# Mutating a nanobody against a TfoX N-terminal domain protein

The target is a TfoX N-terminal domain-containing protein from unclassified Chloroflexota.

Target sequence: MPYNLNLAQRIREILGVRSGLIEKKMFGGVGFLINGNMSCGVLGNDLIVRVGPDRNVSALSQAFAMPFLAPGGKPMAGWVLVALEGLQNDQDLQRWVEQGNEYAQSLPEKK

Starting nanobody, numbered sequentially rather than by an antibody scheme: QVQLVESGGGLVQPGRSLRLSCAASGYTVSTYSQAWYRQAPGKQRELVASIYSVGLTAYADSVKGRFTISRDNGKNTVYLQMNSLKPEDTAVYYCNVFGNAYWGQGTQVTVSS

Structure prediction before any mutation:
Amino acid sequence: MPYNLNLAQRIREILGVRSGLIEKKMFGGVGFLINGNMSCGVLGNDLIVRVGPDRNVSALSQAFAMPFLAPGGKPMAGWVLVALEGLQNDQDLQRWVEQGNEYAQSLPEKK
Amino acid sequence: QVQLVESGGGLVQPGRSLRLSCAASGYTVSTYSQAWYRQAPGKQRELVASIYSVGLTAYADSVKGRFTISRDNGKNTVYLQMNSLKPEDTAVYYCNVFGNAYWGQGTQVTVSS
Repeated sequence: MPYNLNLAQRIREILGVRSGLIEKKMFGGVGFLINGNMSCGVLGNDLIVRVGPDRNVSALSQAFAMPFLAPGGKPMAGWVLVALEGLQNDQDLQRWVEQGNEYAQSLPEKK
Repeated sequence: QVQLVESGGGLVQPGRSLRLSCAASGYTVSTYSQAWYRQAPGKQRELVASIYSVGLTAYADSVKGRFTISRDNGKNTVYLQMNSLKPEDTAVYYCNVFGNAYWGQGTQVTVSS
């Protein structure tokens, strides 16, 4: 399944080279993991970000953000989709990516 | 510029079916994620179904197996097929794109026992 390669490249440029960073193909897209914990990724033309449960409400109040609905039917608290329309400015993309990085780094390492 | 127009709501008996339509303009439905939400009187708006830009779908537990979200790219339209309707499905249904940015006007669905 195709995903937005330009968005993925923009994310790579923000993340740079850093310890524990891995890209994996996921959900018809790509995920960026820090120490085995998902930080963010691309699903089609959307950014998916794991902001964590504490930031869930504030993240979902943003204009282009929407909840990620799990296959079991429950919104996944702390997971947000952001439409490409809200990511035209590199600073906006960077702010979302940094939230995902911060949360992933706060979690125990996964192997 | 972005507009979403819902239609297809109405009054139906329990067990019957309705199909909601969301005619979109100002963007291409196949390239973005869309959702249907609903809001019953006195309740918070709740996510019912999503169709992600890649075509994957997800459903709230309360409608899983009864509702199907789909889209017709030729008509630039998103659908919600609602089968086996229950009184608990009574709500205003809203089409949504770009997260909090764009919403339709809503269409009323009433399932009367």

Every structure and every effect on binding described here is a computer prediction, not a measurement.

## Aspartate in place of Thr31

What does an acidic side chain do at this CDR1 position? Predicted binding stays about the same, so the starting design remains the incumbent, the best design so far. Both residues hydrogen-bond to the target's Asn45 through their backbone, which probably explains why the swap matters so little.

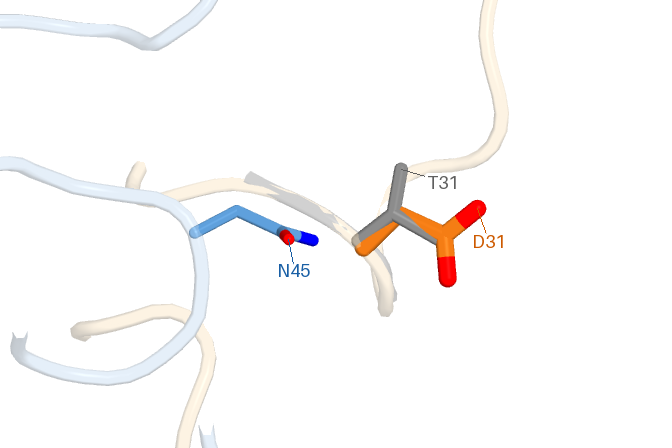
Aspartate in place of Thr31 beside the target's Asn45, with the old side chain gray, the new one orange and target residues blue. Each close-up shows one of several predicted models, with close polar atoms joined by dashes; some don't hold up in repeat predictions, and the text doesn't count them.

## Methionine in place of Tyr59

Does CDR2 need an aromatic ring here? The candidate is neither a better nor a poorer predicted binder, and the incumbent stays. Tyrosine only grazes the target's Leu69 and Gly73, and methionine does likewise.

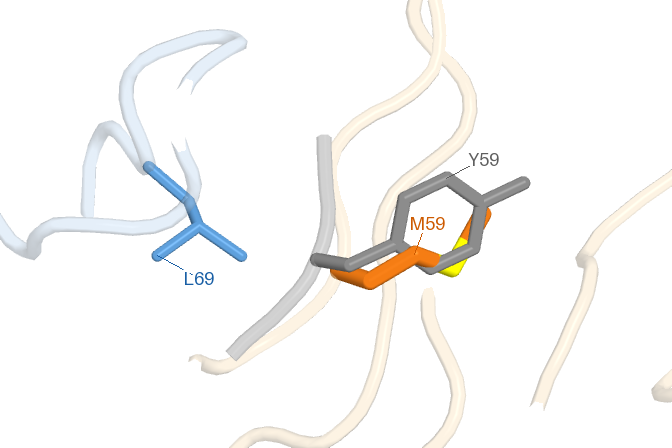
Methionine in place of Tyr59, with the target's Leu69.

## Glycine in place of Ser33

What happens when this CDR1 residue loses its side chain? The result is a far poorer predicted binder. Serine hydrogen-bonds to the target's Asp46 and rests against Met66, whereas the glycine candidate has no reliable modelled pose. Losing the hydroxyl is a plausible cause, as is a looser backbone.

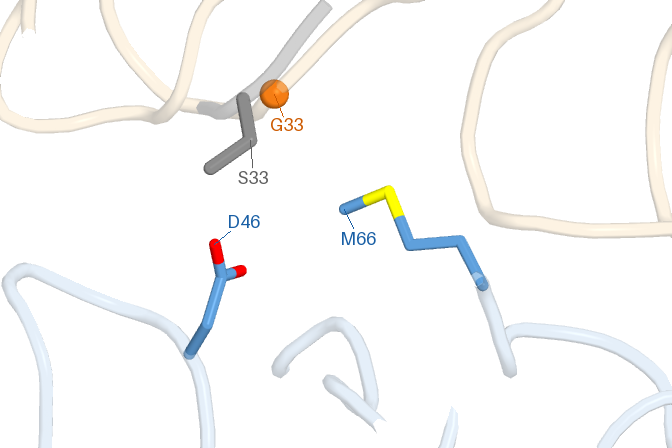
Glycine in place of Ser33, with the target's Asp46 and Met66.

## Methionine in place of Ser33

How does a long, nonpolar side chain fare there? It too makes a far poorer predicted binder. Methionine lies against the target's Met66 and Leu81 but bonds to Asp46 only through its backbone. The binder's Thr31 and Tyr32 make new contacts with the target's Asn45, while its Ser53 and Asn100 each lose a hydrogen bond. Extra packing apparently cannot make up for the missing hydroxyl and these shifts.

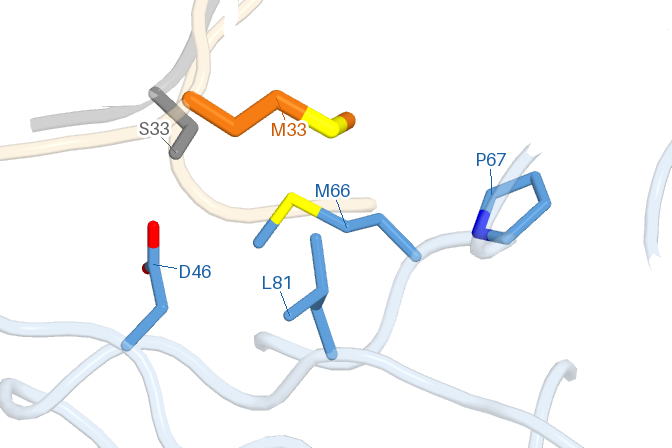
Methionine in place of Ser33, with the target's Asp46, Met66, Pro67 and Leu81.

## Tyrosine in place of Asn100

Can a ring stand in for this CDR3 amide? The candidate is a poorer predicted binder. Asparagine hydrogen-bonds to the backbone of the target's Leu60 and Gln62, and its own backbone pairs with that of Ala65. Tyrosine merely brushes these residues, and a new contact between the binder's Val54 and the target's Met1 does not appear to compensate.

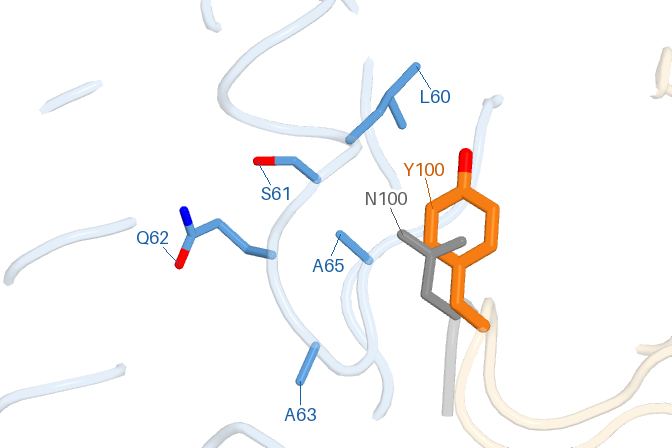
Tyrosine in place of Asn100, with the target's Leu60, Gln62 and Ala65 among the residues drawn.

## Phenylalanine in place of Tyr52

How much does one hydroxyl in CDR2 matter? Without it, the nanobody is a far poorer predicted binder. The ring still sits against the target's Leu43, Phe68 and Leu81, but the hydrogen bond to the backbone of Leu69 disappears, as does the binder's Val54 contact with Leu43. The hydroxyl probably fixes the ring's position within this hydrophobic patch.

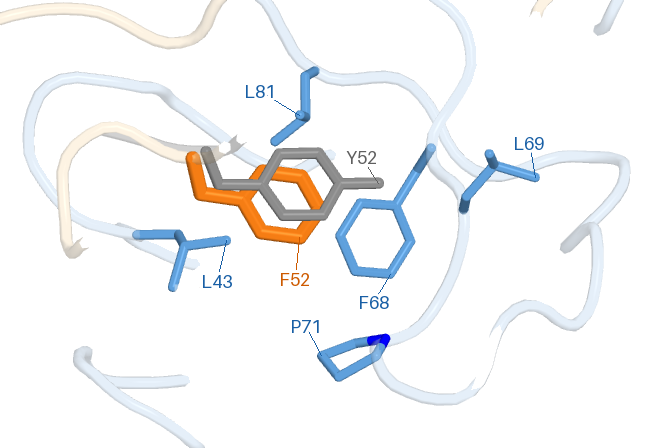
Phenylalanine in place of Tyr52, with the target's Leu43, Phe68, Leu69, Pro71 and Leu81.

## Phenylalanine in place of Asn100

What about a purely nonpolar ring in CDR3? This is a far poorer predicted binder, with no dependable pose. Phenylalanine's side chain cannot reproduce asparagine's hydrogen bonds to the target backbone. Together with the tyrosine result, that suggests the site prefers a compact polar group.

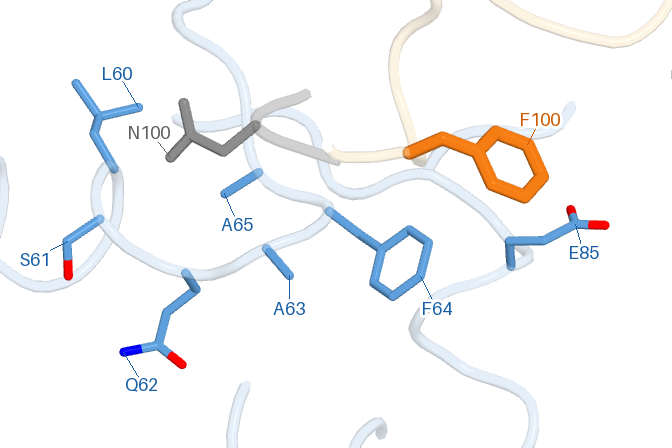
Phenylalanine in place of Asn100, overlaid on the incumbent's pose near the target's Leu60, Gln62 and Ala65.

## Phenylalanine in place of Ala58

Is there room for more bulk at this CDR2 position? The mutation gives a poorer predicted binder. Both residues touch the target's Leu69, but with the ring present, the binder's Leu47 loses contact with the target's Pro67, and its Tyr52 with Phe68. The larger group may push the neighboring surfaces apart.

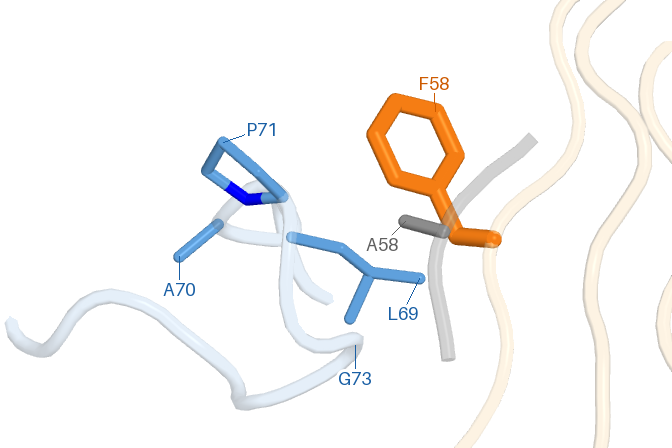
Phenylalanine in place of Ala58, with the target's Leu69, Ala70, Pro71 and Gly73.

## Glycine in place of Ser53, threonine in place of Val54

How does CDR2 take two adjacent mutations? Together they yield a poorer predicted binder. Serine's hydrogen bond to the backbone of the target's Asn45 is lost, and glycine only skims Gly44. Threonine keeps valine's contact with the target's Leu43, and the binder's Tyr32 gains one with Asn45. The missing bond is a reasonable suspect, but neither mutation is tested alone.

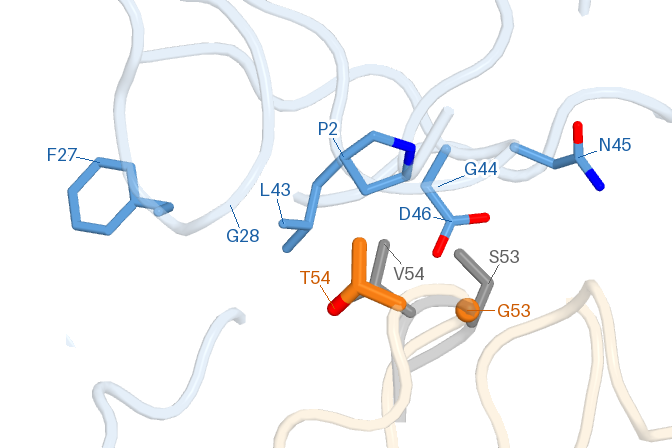
Glycine in place of Ser53 and threonine in place of Val54, near the target's Leu43, Gly44 and Asn45.

## Threonine in place of Ala58, glycine in place of Ala101

What if one alanine grows while another shrinks? A far poorer predicted binder results. Threonine still meets the target's Leu69, while glycine in CDR3 gives up most of alanine's contact with the target's Phe64. Lost packing, added flexibility or crowding at position 58 could each contribute.

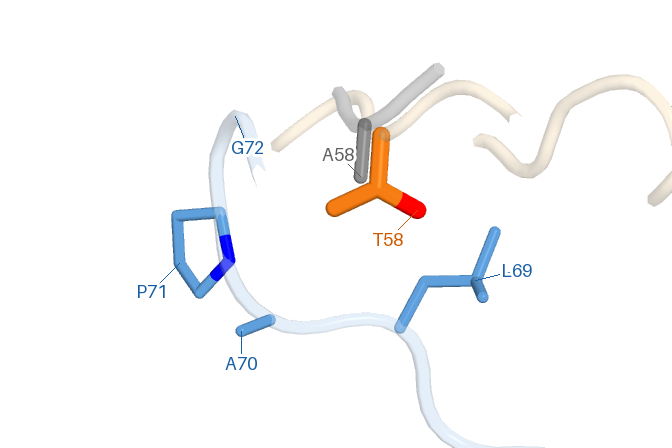
Threonine in place of Ala58, with the target's Leu69, Ala70, Pro71 and Gly72.

## Arginine in place of Ser33

Does a positive charge suit the spot facing the target's Asp46? The candidate is a far poorer predicted binder and cannot be placed with confidence. Arginine could in principle pair with aspartate, but it is probably too long for the space where serine makes its hydrogen bond.

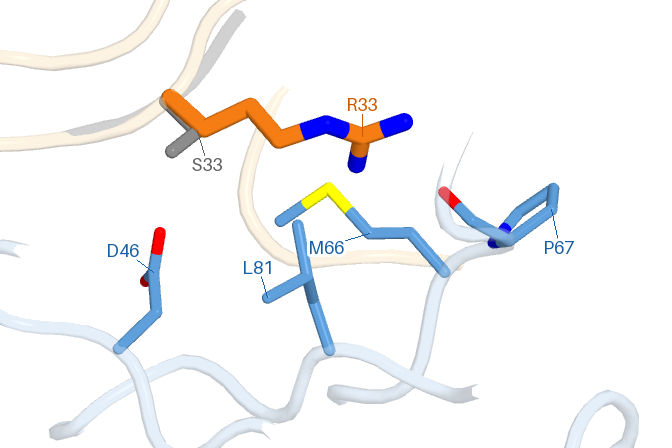
Arginine in place of Ser33, overlaid on the incumbent's pose with the target's Asp46, Met66, Pro67 and Leu81.

## Leucine in place of Phe98, tryptophan in place of Asn100

What comes of moving CDR3's aromatic bulk along the loop? This pair makes a far poorer predicted binder, again without a trustworthy pose. It removes both asparagine's hydrogen bonds and the ring that lies against the target's Phe64, Ala83 and Glu85. Since other rings at position 100 already do badly, leucine's own effect is unknown.

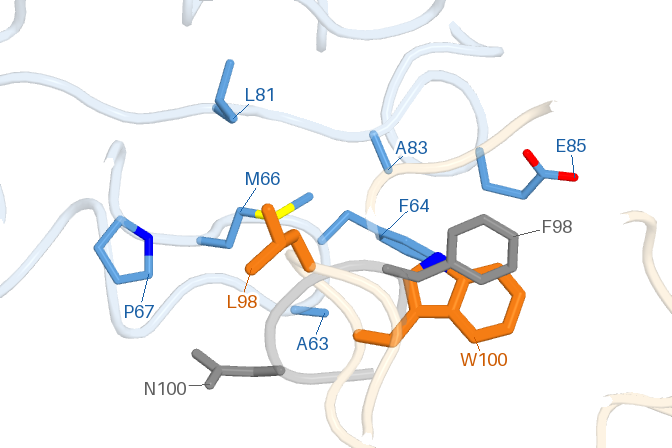
Leucine in place of Phe98 and tryptophan in place of Asn100, overlaid on the incumbent's pose near the target's Phe64, Ala83 and Glu85.

## Methionine in place of Ala101

What does a longer side chain do at this CDR3 position? It makes a better predicted binder, which becomes the incumbent. Alanine touches the target's Phe64, and methionine reaches Ala63 as well. The binder's Asn100 adds a hydrogen bond to the Phe64 backbone, although its Val54 loses contact with the target's Leu43. The flexible, nonpolar chain seems to cover more surface and help seat the loop.

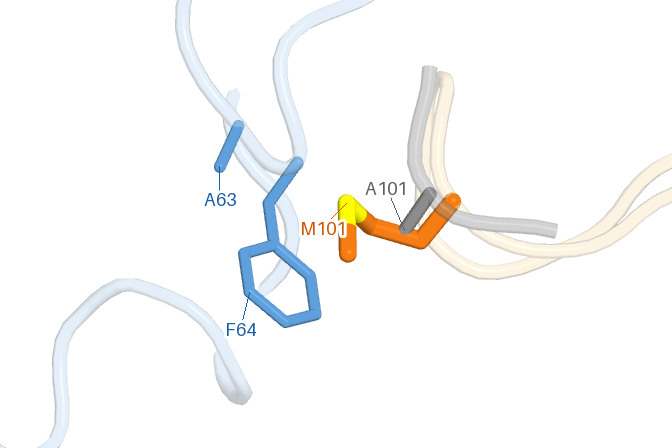
Methionine in place of Ala101, with the target's Ala63 and Phe64.

## Threonine in place of Ser33

With Met101 carried forward, what does an extra methyl group do in CDR1? The candidate is a better predicted binder and takes over as incumbent. Threonine preserves serine's hydrogen bond to the target's Asp46, and the binder's framework residue Leu47 gains contact with the target's Met66. Unlike glycine, methionine and arginine, threonine offers a hydroxyl at serine's reach, and its branch may steady that group.

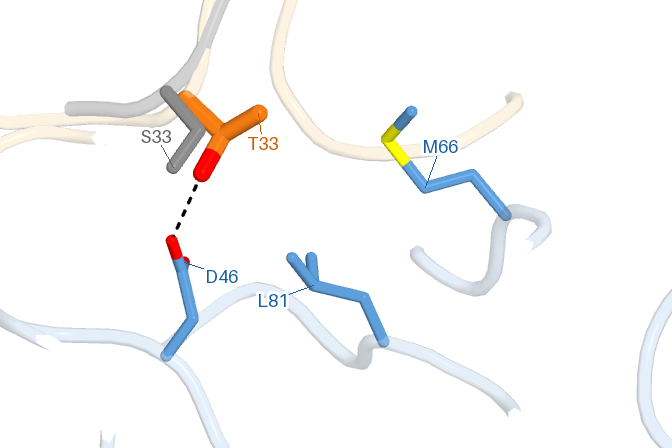
Threonine in place of Ser33, with the target's Asp46, Met66 and Leu81.

## Arginine in place of Tyr32, glutamate in place of Tyr59

How do two charged residues fare alongside Thr33 and Met101? They produce a better predicted binder, and both are kept in the new incumbent. In CDR1, tyrosine's hydrogen bond to the target's Glu85 becomes a salt bridge from arginine. Glutamate, like the tyrosine it replaces, hardly engages the target. In the binder's framework, Lys64 now lies against the target's Gly72, while Leu47 loses its contact with Met66. The salt bridge is the likeliest source of the gain, though no candidate isolates it.

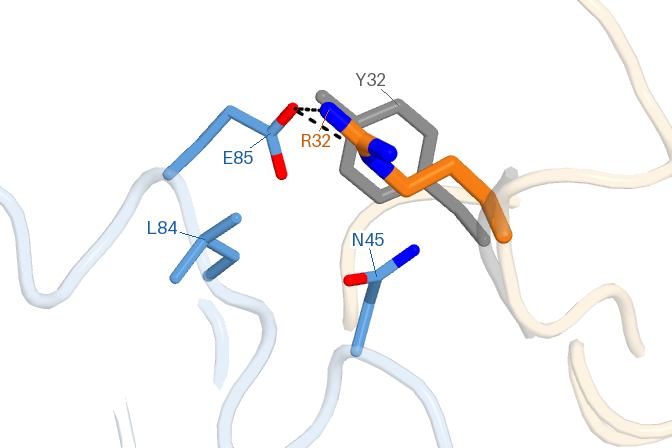
Arginine in place of Tyr32, with the target's Asn45, Leu84 and Glu85.

## Isoleucine in place of Thr31, aspartate in place of Ser50

What follows from making CDR1 greasier and CDR2 more acidic? The candidate is a poorer predicted binder, so the incumbent stands. Isoleucine retains the backbone hydrogen bond to the target's Asn45. Serine only grazes the target's Met66 and Leu69, whereas aspartate presses against Leu69. The binder's Thr33 gains contact with Met66, but its Lys64 loses a hydrogen bond to the backbone of the target's Gly72. A charge against a hydrophobic side chain may be costly, though the two mutations cannot be judged separately.

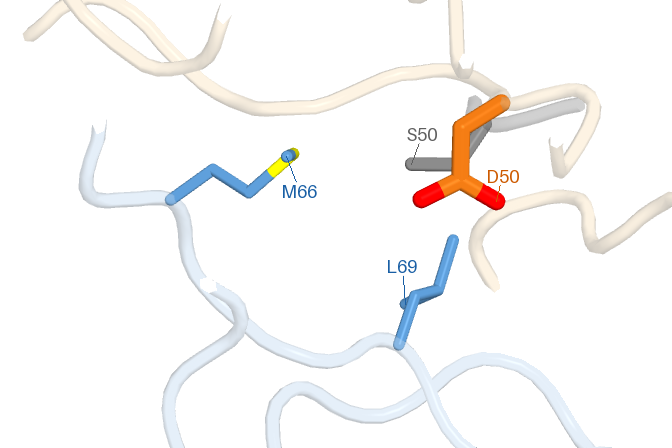
Aspartate in place of Ser50, with the target's Met66 and Leu69.

## The resulting nanobody

The best design carries Arg32, Thr33, Glu59 and Met101. It is a far better predicted binder than the starting nanobody, and its interface is modelled with confidence.

Final sequence: QVQLVESGGGLVQPGRSLRLSCAASGYTVSTRTQAWYRQAPGKQRELVASIYSVGLTAEADSVKGRFTISRDNGKNTVYLQMNSLKPEDTAVYYCNVFGNMYWGQGTQVTVSS

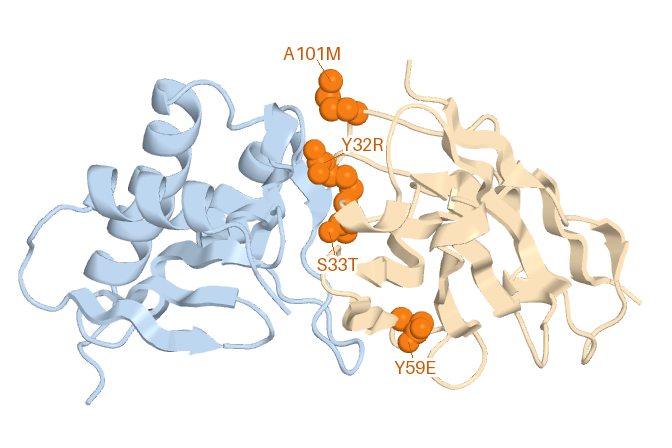
The final complex, with the target pale blue, the binder pale orange and the side chains that differ from the start as orange spheres.

## What this target wants from a binder

In CDR1, the predictions favor a short hydroxyl-bearing side chain at position 33, preferably threonine, facing the target's Asp46. Arginine at 32 appears to suit the target's Glu85. Position 31 binds through its backbone and accepts aspartate.

In CDR2, they favor Tyr52, with its ring against the target's Leu43, Phe68 and Leu81 and its hydroxyl bonded to the Leu69 backbone. Keeping Ser53 for its hydrogen bond and a small residue at 58 looks prudent, while position 59 is permissive.

In CDR3, they favor Asn100 for its bonds to the target backbone, flanked by Phe98 and Met101 against the target's Phe64.

The predictions argue against glycine or long side chains at binder position 33, rings at 58 or 100, and removing the Tyr52 hydroxyl. Added bulk helps where it extends a nonpolar contact and leaves the key hydrogen bonds intact.